# Designing a minibinder for a Streptomyces pyridoxamine 5'-phosphate oxidase family protein

The chemical problem at this site was to cover a surface built mostly of β-strands, where small nonpolar side chains lie among exposed backbone groups and scattered charges. A binder had to bury the oily parts without stranding the polar ones. The target was a pyridoxamine 5'-phosphate oxidase family protein from Streptomyces, possibly one domain of it, and the binder had 66 residues.

Target sequence: MLTNDGFRSLDRPECLRLLAEVPVGRVVYTRQALPAVLPVNFALDPDSSVLLRTSAGSDLVRAVDGVVVAFEADAFDARSRSGWSVVVTGQARVVTDPAEHERLLRTGPHSWMPIRDDVFIRIESAMVTGRELVDLRTTAG

Starting binder: MKTREELIEEAYEEFSKSFNEWLAELKANFSEEEFKEIIGGPLFSPSDLFDLLFKIYAANVLRKAS

This is the structural model for those sequences.
Amino acid sequence: MLTNDGFRSLDRPECLRLLAEVPVGRVVYTRQALPAVLPVNFALDPDSSVLLRTSAGSDLVRAVDGVVVAFEADAFDARSRSGWSVVVTGQARVVTDPAEHERLLRTGPHSWMPIRDDVFIRIESAMVTGRELVDLRTTAG
Amino acid sequence: MKTREELIEEAYEEFSKSFNEWLAELKANFSEEEFKEIIGGPLFSPSDLFDLLFKIYAANVLRKAS
């Protein structure tokens, strides 16, 4: 509930609701020990998996299939000095089933750019953690 | 054969070096504002990023060893 630095821990249902409010986050992973952070469009599947849409030629497709990765999304409002950050950690899988791929083209995350060779990646929501920044200086007792 | 603790310690040493080099390259090539946008917003510090990346790296190292 309460943190010492103005952060409040969020439970899984709240984290998942907050993730639905933004269309972009970042995939966080390693290639061996080398860090990689890649902004991606995403959506939540009904089973709470994180669905990513990317191109077939991206490093992400080759790097993360079968690998534990993280996905982070956040929002911050500078005027109210409030916001949140949610991290999903789990195994990533490239979607290879043609029927599922066709379904995701219709119902999955949207891309703002013309799409040529779409690939979908599913990250299991095995662990979901989140925190909310609450500005204690503006909170009335 | 290495213990779980030895694997984690080696992973930490290897990752710390790689992370610090990567972070130094980002800071050398981007402004402070650009750097913050790359690693995350005001709510996700370089320390938070380190912890997340190391957790992931260590998990994958341990999975390969099992």

All structures and binding effects here were computed rather than measured, and they may be mistaken.

The starting binder met the target through helix 1, helix 3 and the loop preceding helix 3. Each step mutated the incumbent, the best design up to that point, and was compared with it.

## Step 1: F30H

Binder F30 sat in a loop and made no steady contact with the target. Our calculations indicated that F30H favored complex formation, and it became the incumbent. Histidine made no steady contact either. Binder W22 gained a hydrogen bond to the backbone of target P35, so the effect may have been indirect, but the contacts did not reveal how.

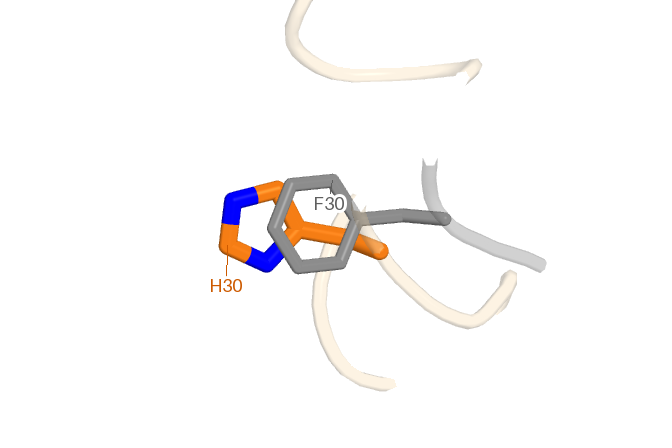
F30H, with no target residue near enough to draw; close-ups show the old side chain in gray, the new in orange and target residues in blue. These views use one predicted model apiece and draw its polar contacts as dashes; some don't hold up in repeat predictions, and the text doesn't count them.

## Step 2: Y57L

Binder Y57, in helix 3, lay against target T30, Q32 and A33. The modeled complex suggested that Y57L loosened binding, and tyrosine stayed. Leucine reached only T30, while binder E14 and S18 lost their hold on target A33. The larger ring probably helped seat this target loop against helix 1.

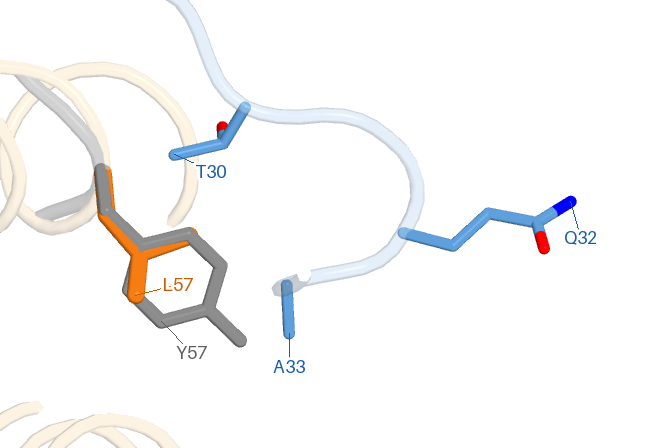
Y57L with target T30, Q32 and A33.

## Step 3: P42V

Binder P42, in the loop before helix 3, rested on target F76. Put simply, P42V was predicted to leave the binder sticking about as before, and it was not adopted. Valine kept F76, added target S85 and made a backbone hydrogen bond to target R131. Those additions brought no evident benefit.

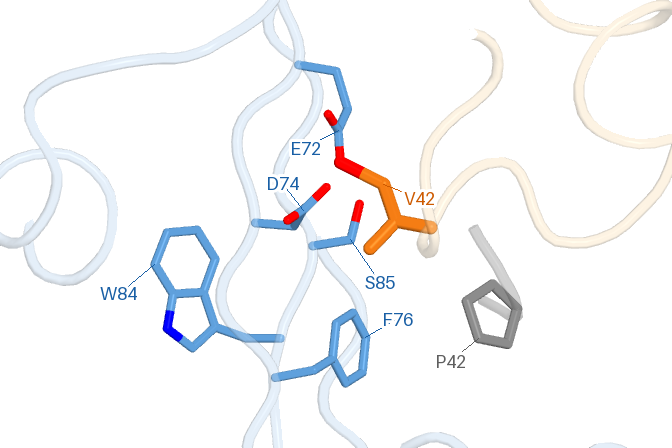
P42V, with the old binder laid onto the new pose, beside target E72, D74, F76, W84 and S85.

## Step 4: L53Q

Binder L53, in helix 3, packed against target V28, Y29 and P35. Our calculations indicated that L53Q strongly disfavored complex formation, so leucine remained. Glutamine still touched V28 and P35 and hydrogen-bonded to the backbone of target Y29 and A36. Those bonds probably could not repay the cost of stripping water from an amide in a nonpolar setting.

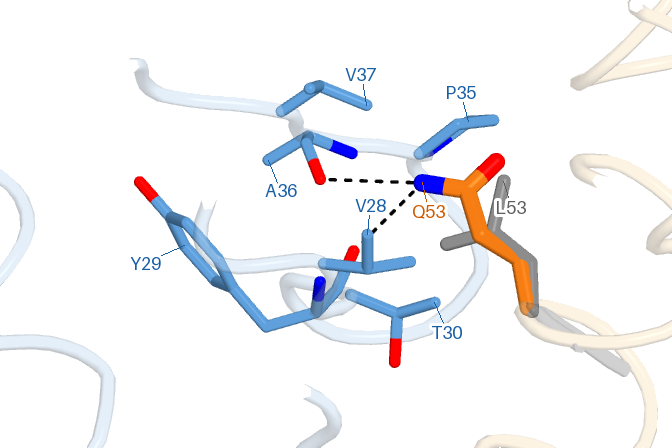
L53Q with target V28, Y29, T30, P35, A36 and V37.

## Step 5: L43R

Binder loop residue L43 nestled among target F7, F76, G83, W84 and L133, with its backbone hydrogen-bonded to target R131. The modeled complex suggested that L43R greatly loosened binding, and it was discarded. Arginine retained only F76 and L133 and lost the backbone bond. A long, charged side chain likely suited neither this aromatic pocket nor the nearby positive charge of R131.

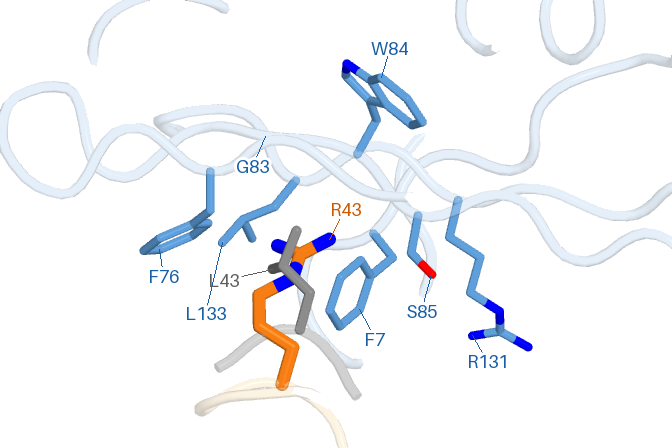
L43R with target F7, F76, G83, W84, S85, R131 and L133.

## Step 6: R63K

Binder R63, near the end of helix 3, leaned on target V68. Put simply, the predicted grip with R63K was about the same, and the incumbent stood. Lysine exchanged that packing for a hydrogen bond to the backbone of target G66. Either long, flexible side chain could apparently find a partner here.

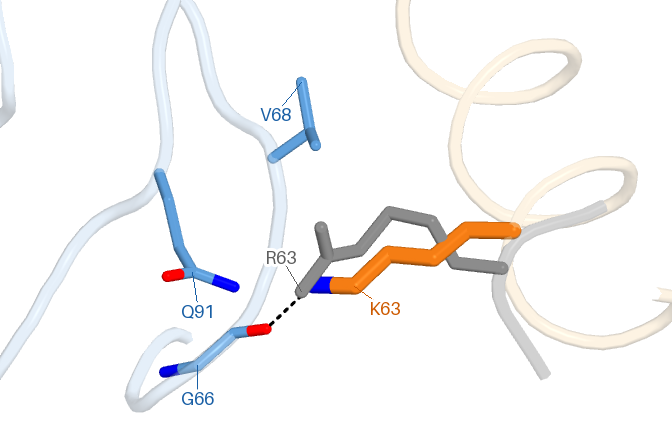
R63K with target G66, V68 and Q91.

## Step 7: S18T

Binder S18, in helix 1, touched target A33 and hydrogen-bonded to its backbone. Our calculations indicated that S18T disfavored complex formation, so serine was kept. Threonine packed against target A33 and L34, and binder F15 also reached A33, but the hydrogen bond disappeared. The added methyl may have turned the hydroxyl away from its partner.

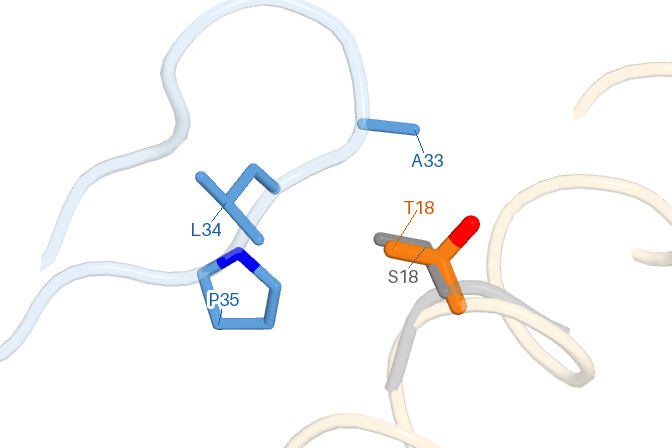
S18T with target A33, L34 and P35.

## Step 8: R63H

The incumbent still had R63 lying against target V68. The modeled complex suggested that R63H weakened binding, and it was dropped. Histidine found no steady partner, and small packing gains by binder F15 and I56 did not compensate. It probably lacked the reach of arginine or lysine.

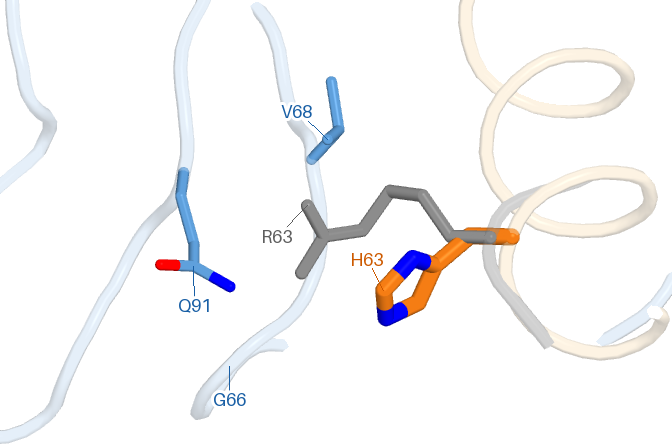
R63H with target G66, V68 and Q91.

## Step 9: I38Y

Binder I38, in helix 2, only grazed target R26 and V37. Put simply, I38Y was expected to stick about as well as the incumbent, which was retained. Tyrosine packed against target P39, and its backbone hydrogen-bonded to target R26. This edge of the interface seemed to accept extra bulk without rewarding it.

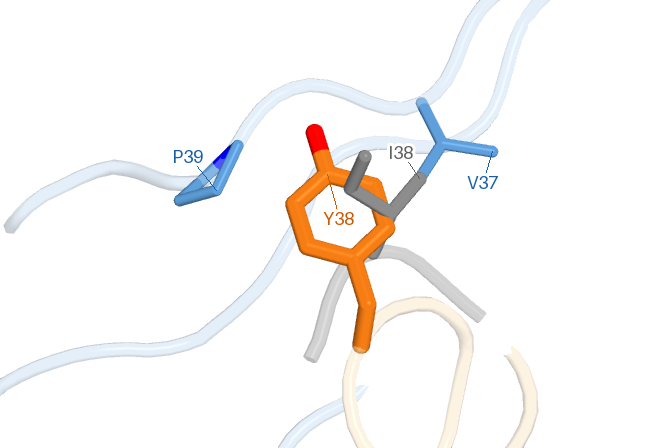
I38Y with target V37 and P39.

## Step 10: P42F/L43Q/L49Y/R63N

In the binder, P42 touched target F76, L43 filled the aromatic pocket, L49 in helix 3 met target V37, and R63 met target V68. Our calculations indicated that the combination strongly disfavored complex formation, and none of it was kept.

Binder F42 took over the pocket, while Q43 moved to target S85 and lost the backbone bond to target R131. Binder Y49 stayed on V37, and N63 hardly reached V68. Rearranging the loop may have been costly even with the pocket filled, but no single mutation could be blamed.

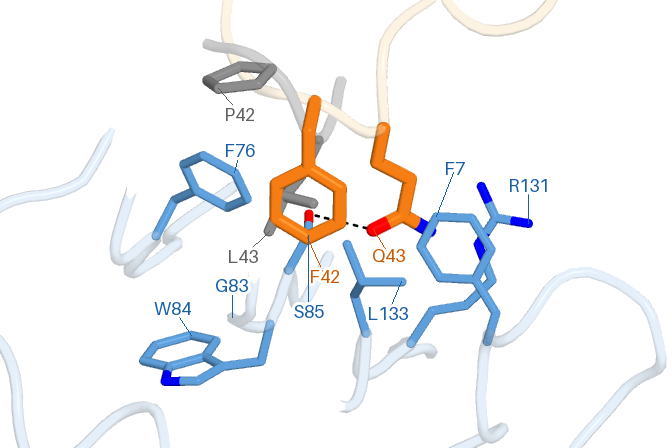
L43Q and P42F with target F7, F76, G83, W84, S85, R131 and L133.

## Step 11: L53K

Binder L53 again started from its seat on target V28, Y29 and P35. The modeled complex suggested that L53K sharply loosened binding, and it was rejected. No reliable pose emerged, so there were no new contacts to inspect. Burying a charge on this nonpolar patch was a plausible cause.

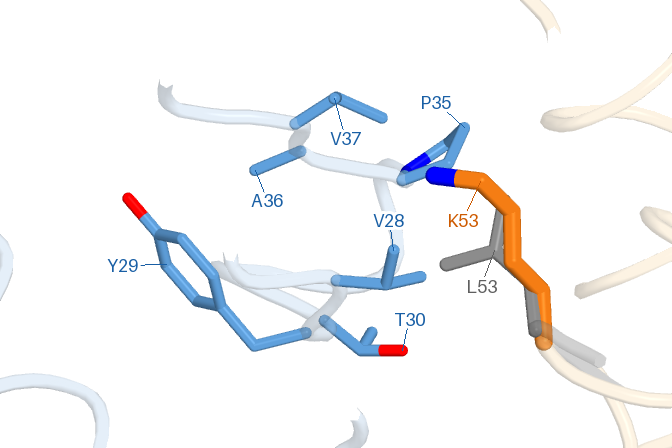
L53K with target V28, Y29, T30, P35, A36 and V37.

## Step 12: Y57H

Binder Y57 spanned target T30, Q32 and A33. Put simply, Y57H left predicted binding about where it was, and tyrosine remained. Histidine packed against T30 and A33 and hydrogen-bonded to the backbone of Q32, although binder F15 and W22 each lost an interaction with target P35. A smaller polar ring could apparently do much of tyrosine's job.

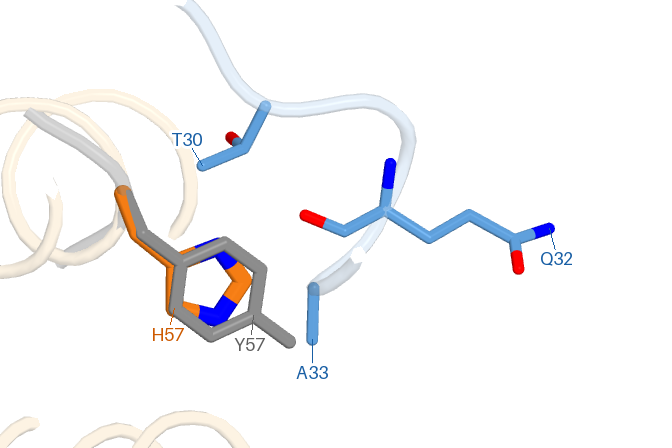
Y57H with target T30, Q32 and A33.

## Step 13: W22I/E37D/Y57H/R63K

Binder W22, in helix 1, covered target P35 and V37 and hydrogen-bonded to the P35 backbone. Binder E37, in helix 2, brushed target R26, while Y57 and R63 held their usual contacts around target T30 and V68. Our calculations indicated that this set heavily disfavored complex formation, and the incumbent stood.

The binder could not be placed with confidence. Since Y57H and R63K had each been neutral alone, suspicion fell on W22I, which removed a broad ring and its hydrogen-bond donor. E37D or a joint effect could not be excluded.

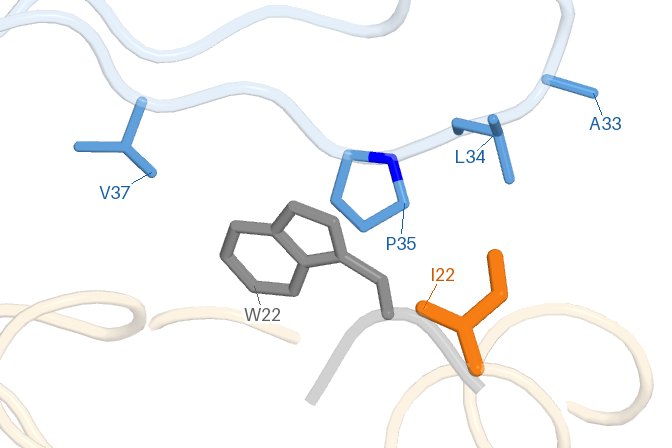
W22I with target A33, L34, P35 and V37.

## Step 14: G40N

Binder loop residue G40 made only glancing contact with target R26 and D74. The modeled complex suggested that G40N greatly weakened binding, so glycine stayed. No dependable binding arrangement was found. The loop may have needed glycine's backbone freedom or lacked room for a side chain, though the contacts established neither.

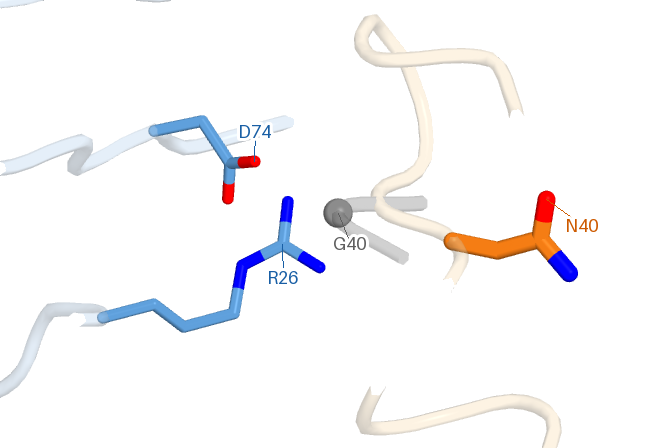
G40N with target R26 and D74.

## Step 15: L53H

This mutation replaced binder L53 on the patch formed by target V28, Y29 and P35. Put simply, L53H was predicted to make the binder stick far less tightly, and it was set aside. Its position on the target was left uncertain. Together with glutamine and lysine, histidine suggested that polar groups were poorly tolerated here, whatever their shape.

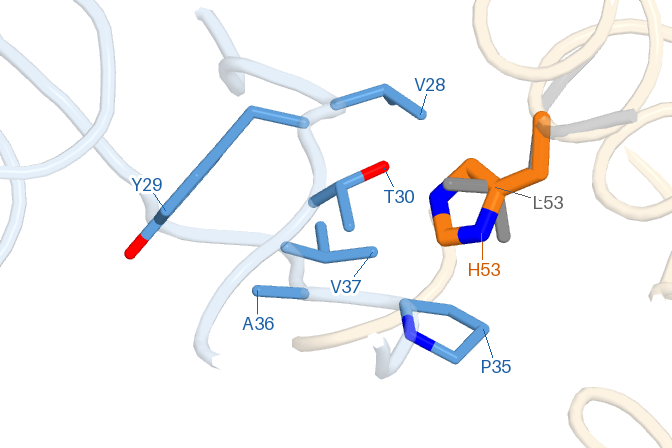
L53H with target V28, Y29, T30, P35, A36 and V37.

## Step 16: Y57T

The ring of binder Y57 covered target T30, Q32 and A33. Our calculations indicated that Y57T strongly disfavored complex formation, and it was not kept. Threonine scarcely reached T30. Binder E14 and S18 lost packing against target A33, and binder F15 against target P35. A hydroxyl on so short a side chain apparently could not replace the ring.

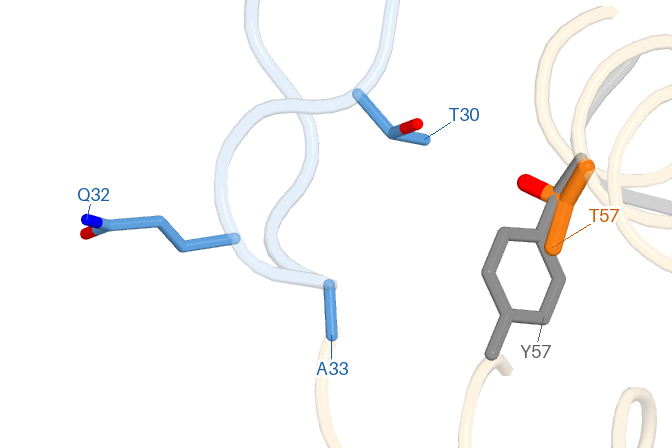
Y57T with target T30, Q32 and A33.

## Step 17: L43I

Binder L43 occupied the pocket of target F7, F76, G83, W84 and L133. The modeled complex suggested that L43I tightened binding, and it joined F30H in the incumbent. Isoleucine preserved those contacts and the backbone bond to target R131 while adding target S85. Binder F44 gained target V87, although binder L53 lost target Y29. Moving the branch point probably improved the fit while keeping the pocket nonpolar.

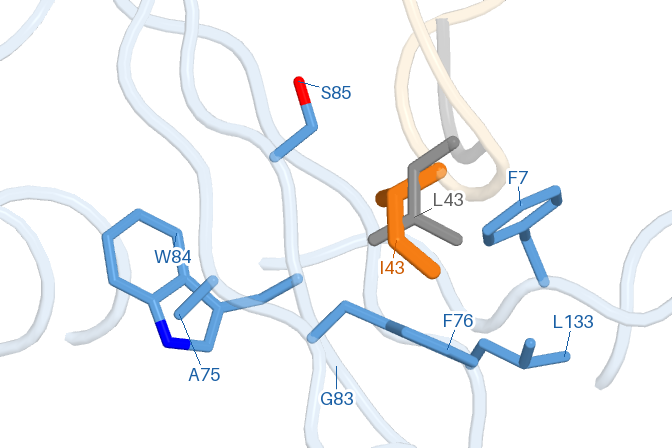
L43I with target F7, A75, F76, G83, W84, S85 and L133.

## Step 18: F15L/L52K/L53M/K55Y

Binder F15, in helix 1, touched target P35. In helix 3, L52 met target V28, A70 and V87, L53 met target V28 and P35, and K55 had no steady partner. Put simply, the combination was predicted to stick more tightly, and all four mutations entered the incumbent.

Binder L15 kept P35. K52 left V28 but still packed against A70 and V87, and it hydrogen-bonded to target T89. M53 added target T30, and Y55 reached target T89 and M127. Methionine kept position 53 nonpolar, while lysine could plausibly lay its carbon chain on the sheet and keep its charge toward water. Broader coverage may explain the gain, but no mutation was isolated.

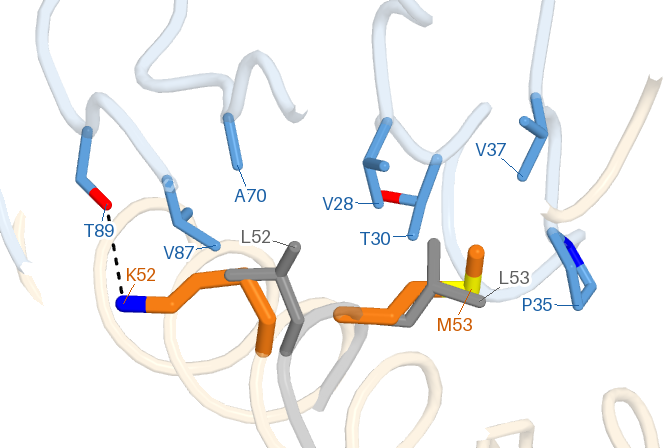
L53M and L52K with target V28, T30, P35, V37, A70, V87 and T89.

## Step 19: Y57F

In the updated incumbent, binder Y57 still lay against target T30, Q32 and A33. Our calculations indicated that Y57F strongly disfavored complex formation, so tyrosine was retained. No trustworthy pose resulted. With histidine tolerated earlier and leucine and threonine not, the position seemed to need both a ring and a polar group. Tyrosine's listed partners were all packing contacts, however, so the hydroxyl's role remained unexplained.

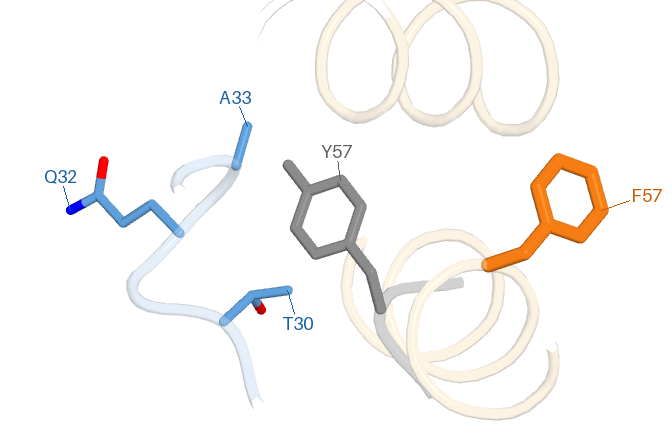
Y57F, laid onto the earlier design's pose, with target T30, Q32 and A33.

## The resulting design

The best design came from step 18 and carried F15L/F30H/L43I/L52K/L53M/K55Y. It was predicted to bind far better than the starting binder, with a confidently modeled interface.

Final binder: MKTREELIEEAYEELSKSFNEWLAELKANHSEEEFKEIIGGPIFSPSDLFDKMFYIYAANVLRKAS

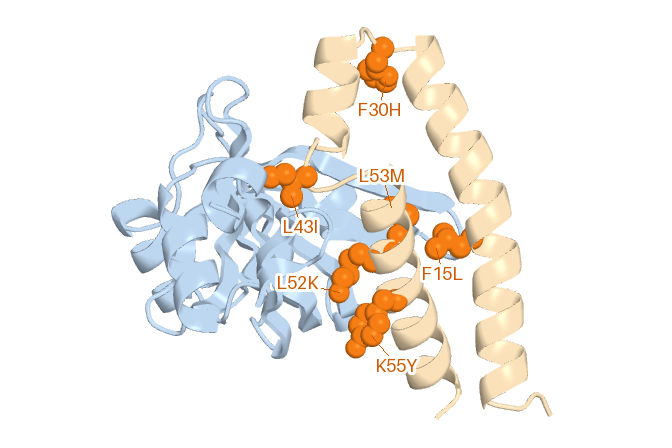
The whole final complex, with the target in pale blue, the binder in pale orange and side chains that differ from the start as orange spheres.

## What this target wanted

The predictions favored nonpolar side chains at two binder anchors. Position 43 did best with isoleucine in the pocket around target F76 and W84, with its backbone bonded to target R131. Position 53 suited leucine or, within a combination, methionine against target V28 and P35. Arginine at 43 and glutamine, lysine or histidine at 53 were choices to avoid.

Near target T30 to A33, the predictions favored a polar ring, tyrosine or histidine, at binder 57 and serine over threonine at binder 18. They also supported keeping glycine at binder 40, a long basic side chain at 63 and, less certainly, tryptophan at 22. Binder K52 and Y55 extended the interface toward target T89 and M127, but were supported only as part of a set. The salt bridge from binder D48 to target R131 and the hydrogen bond from binder N60 to the backbone of target V68 appeared in both the starting and final models, though neither residue was varied. Extra contacts at binder 38 and 42 earned little, and new hydrogen bonds were no predicted substitute for nonpolar packing at the anchors.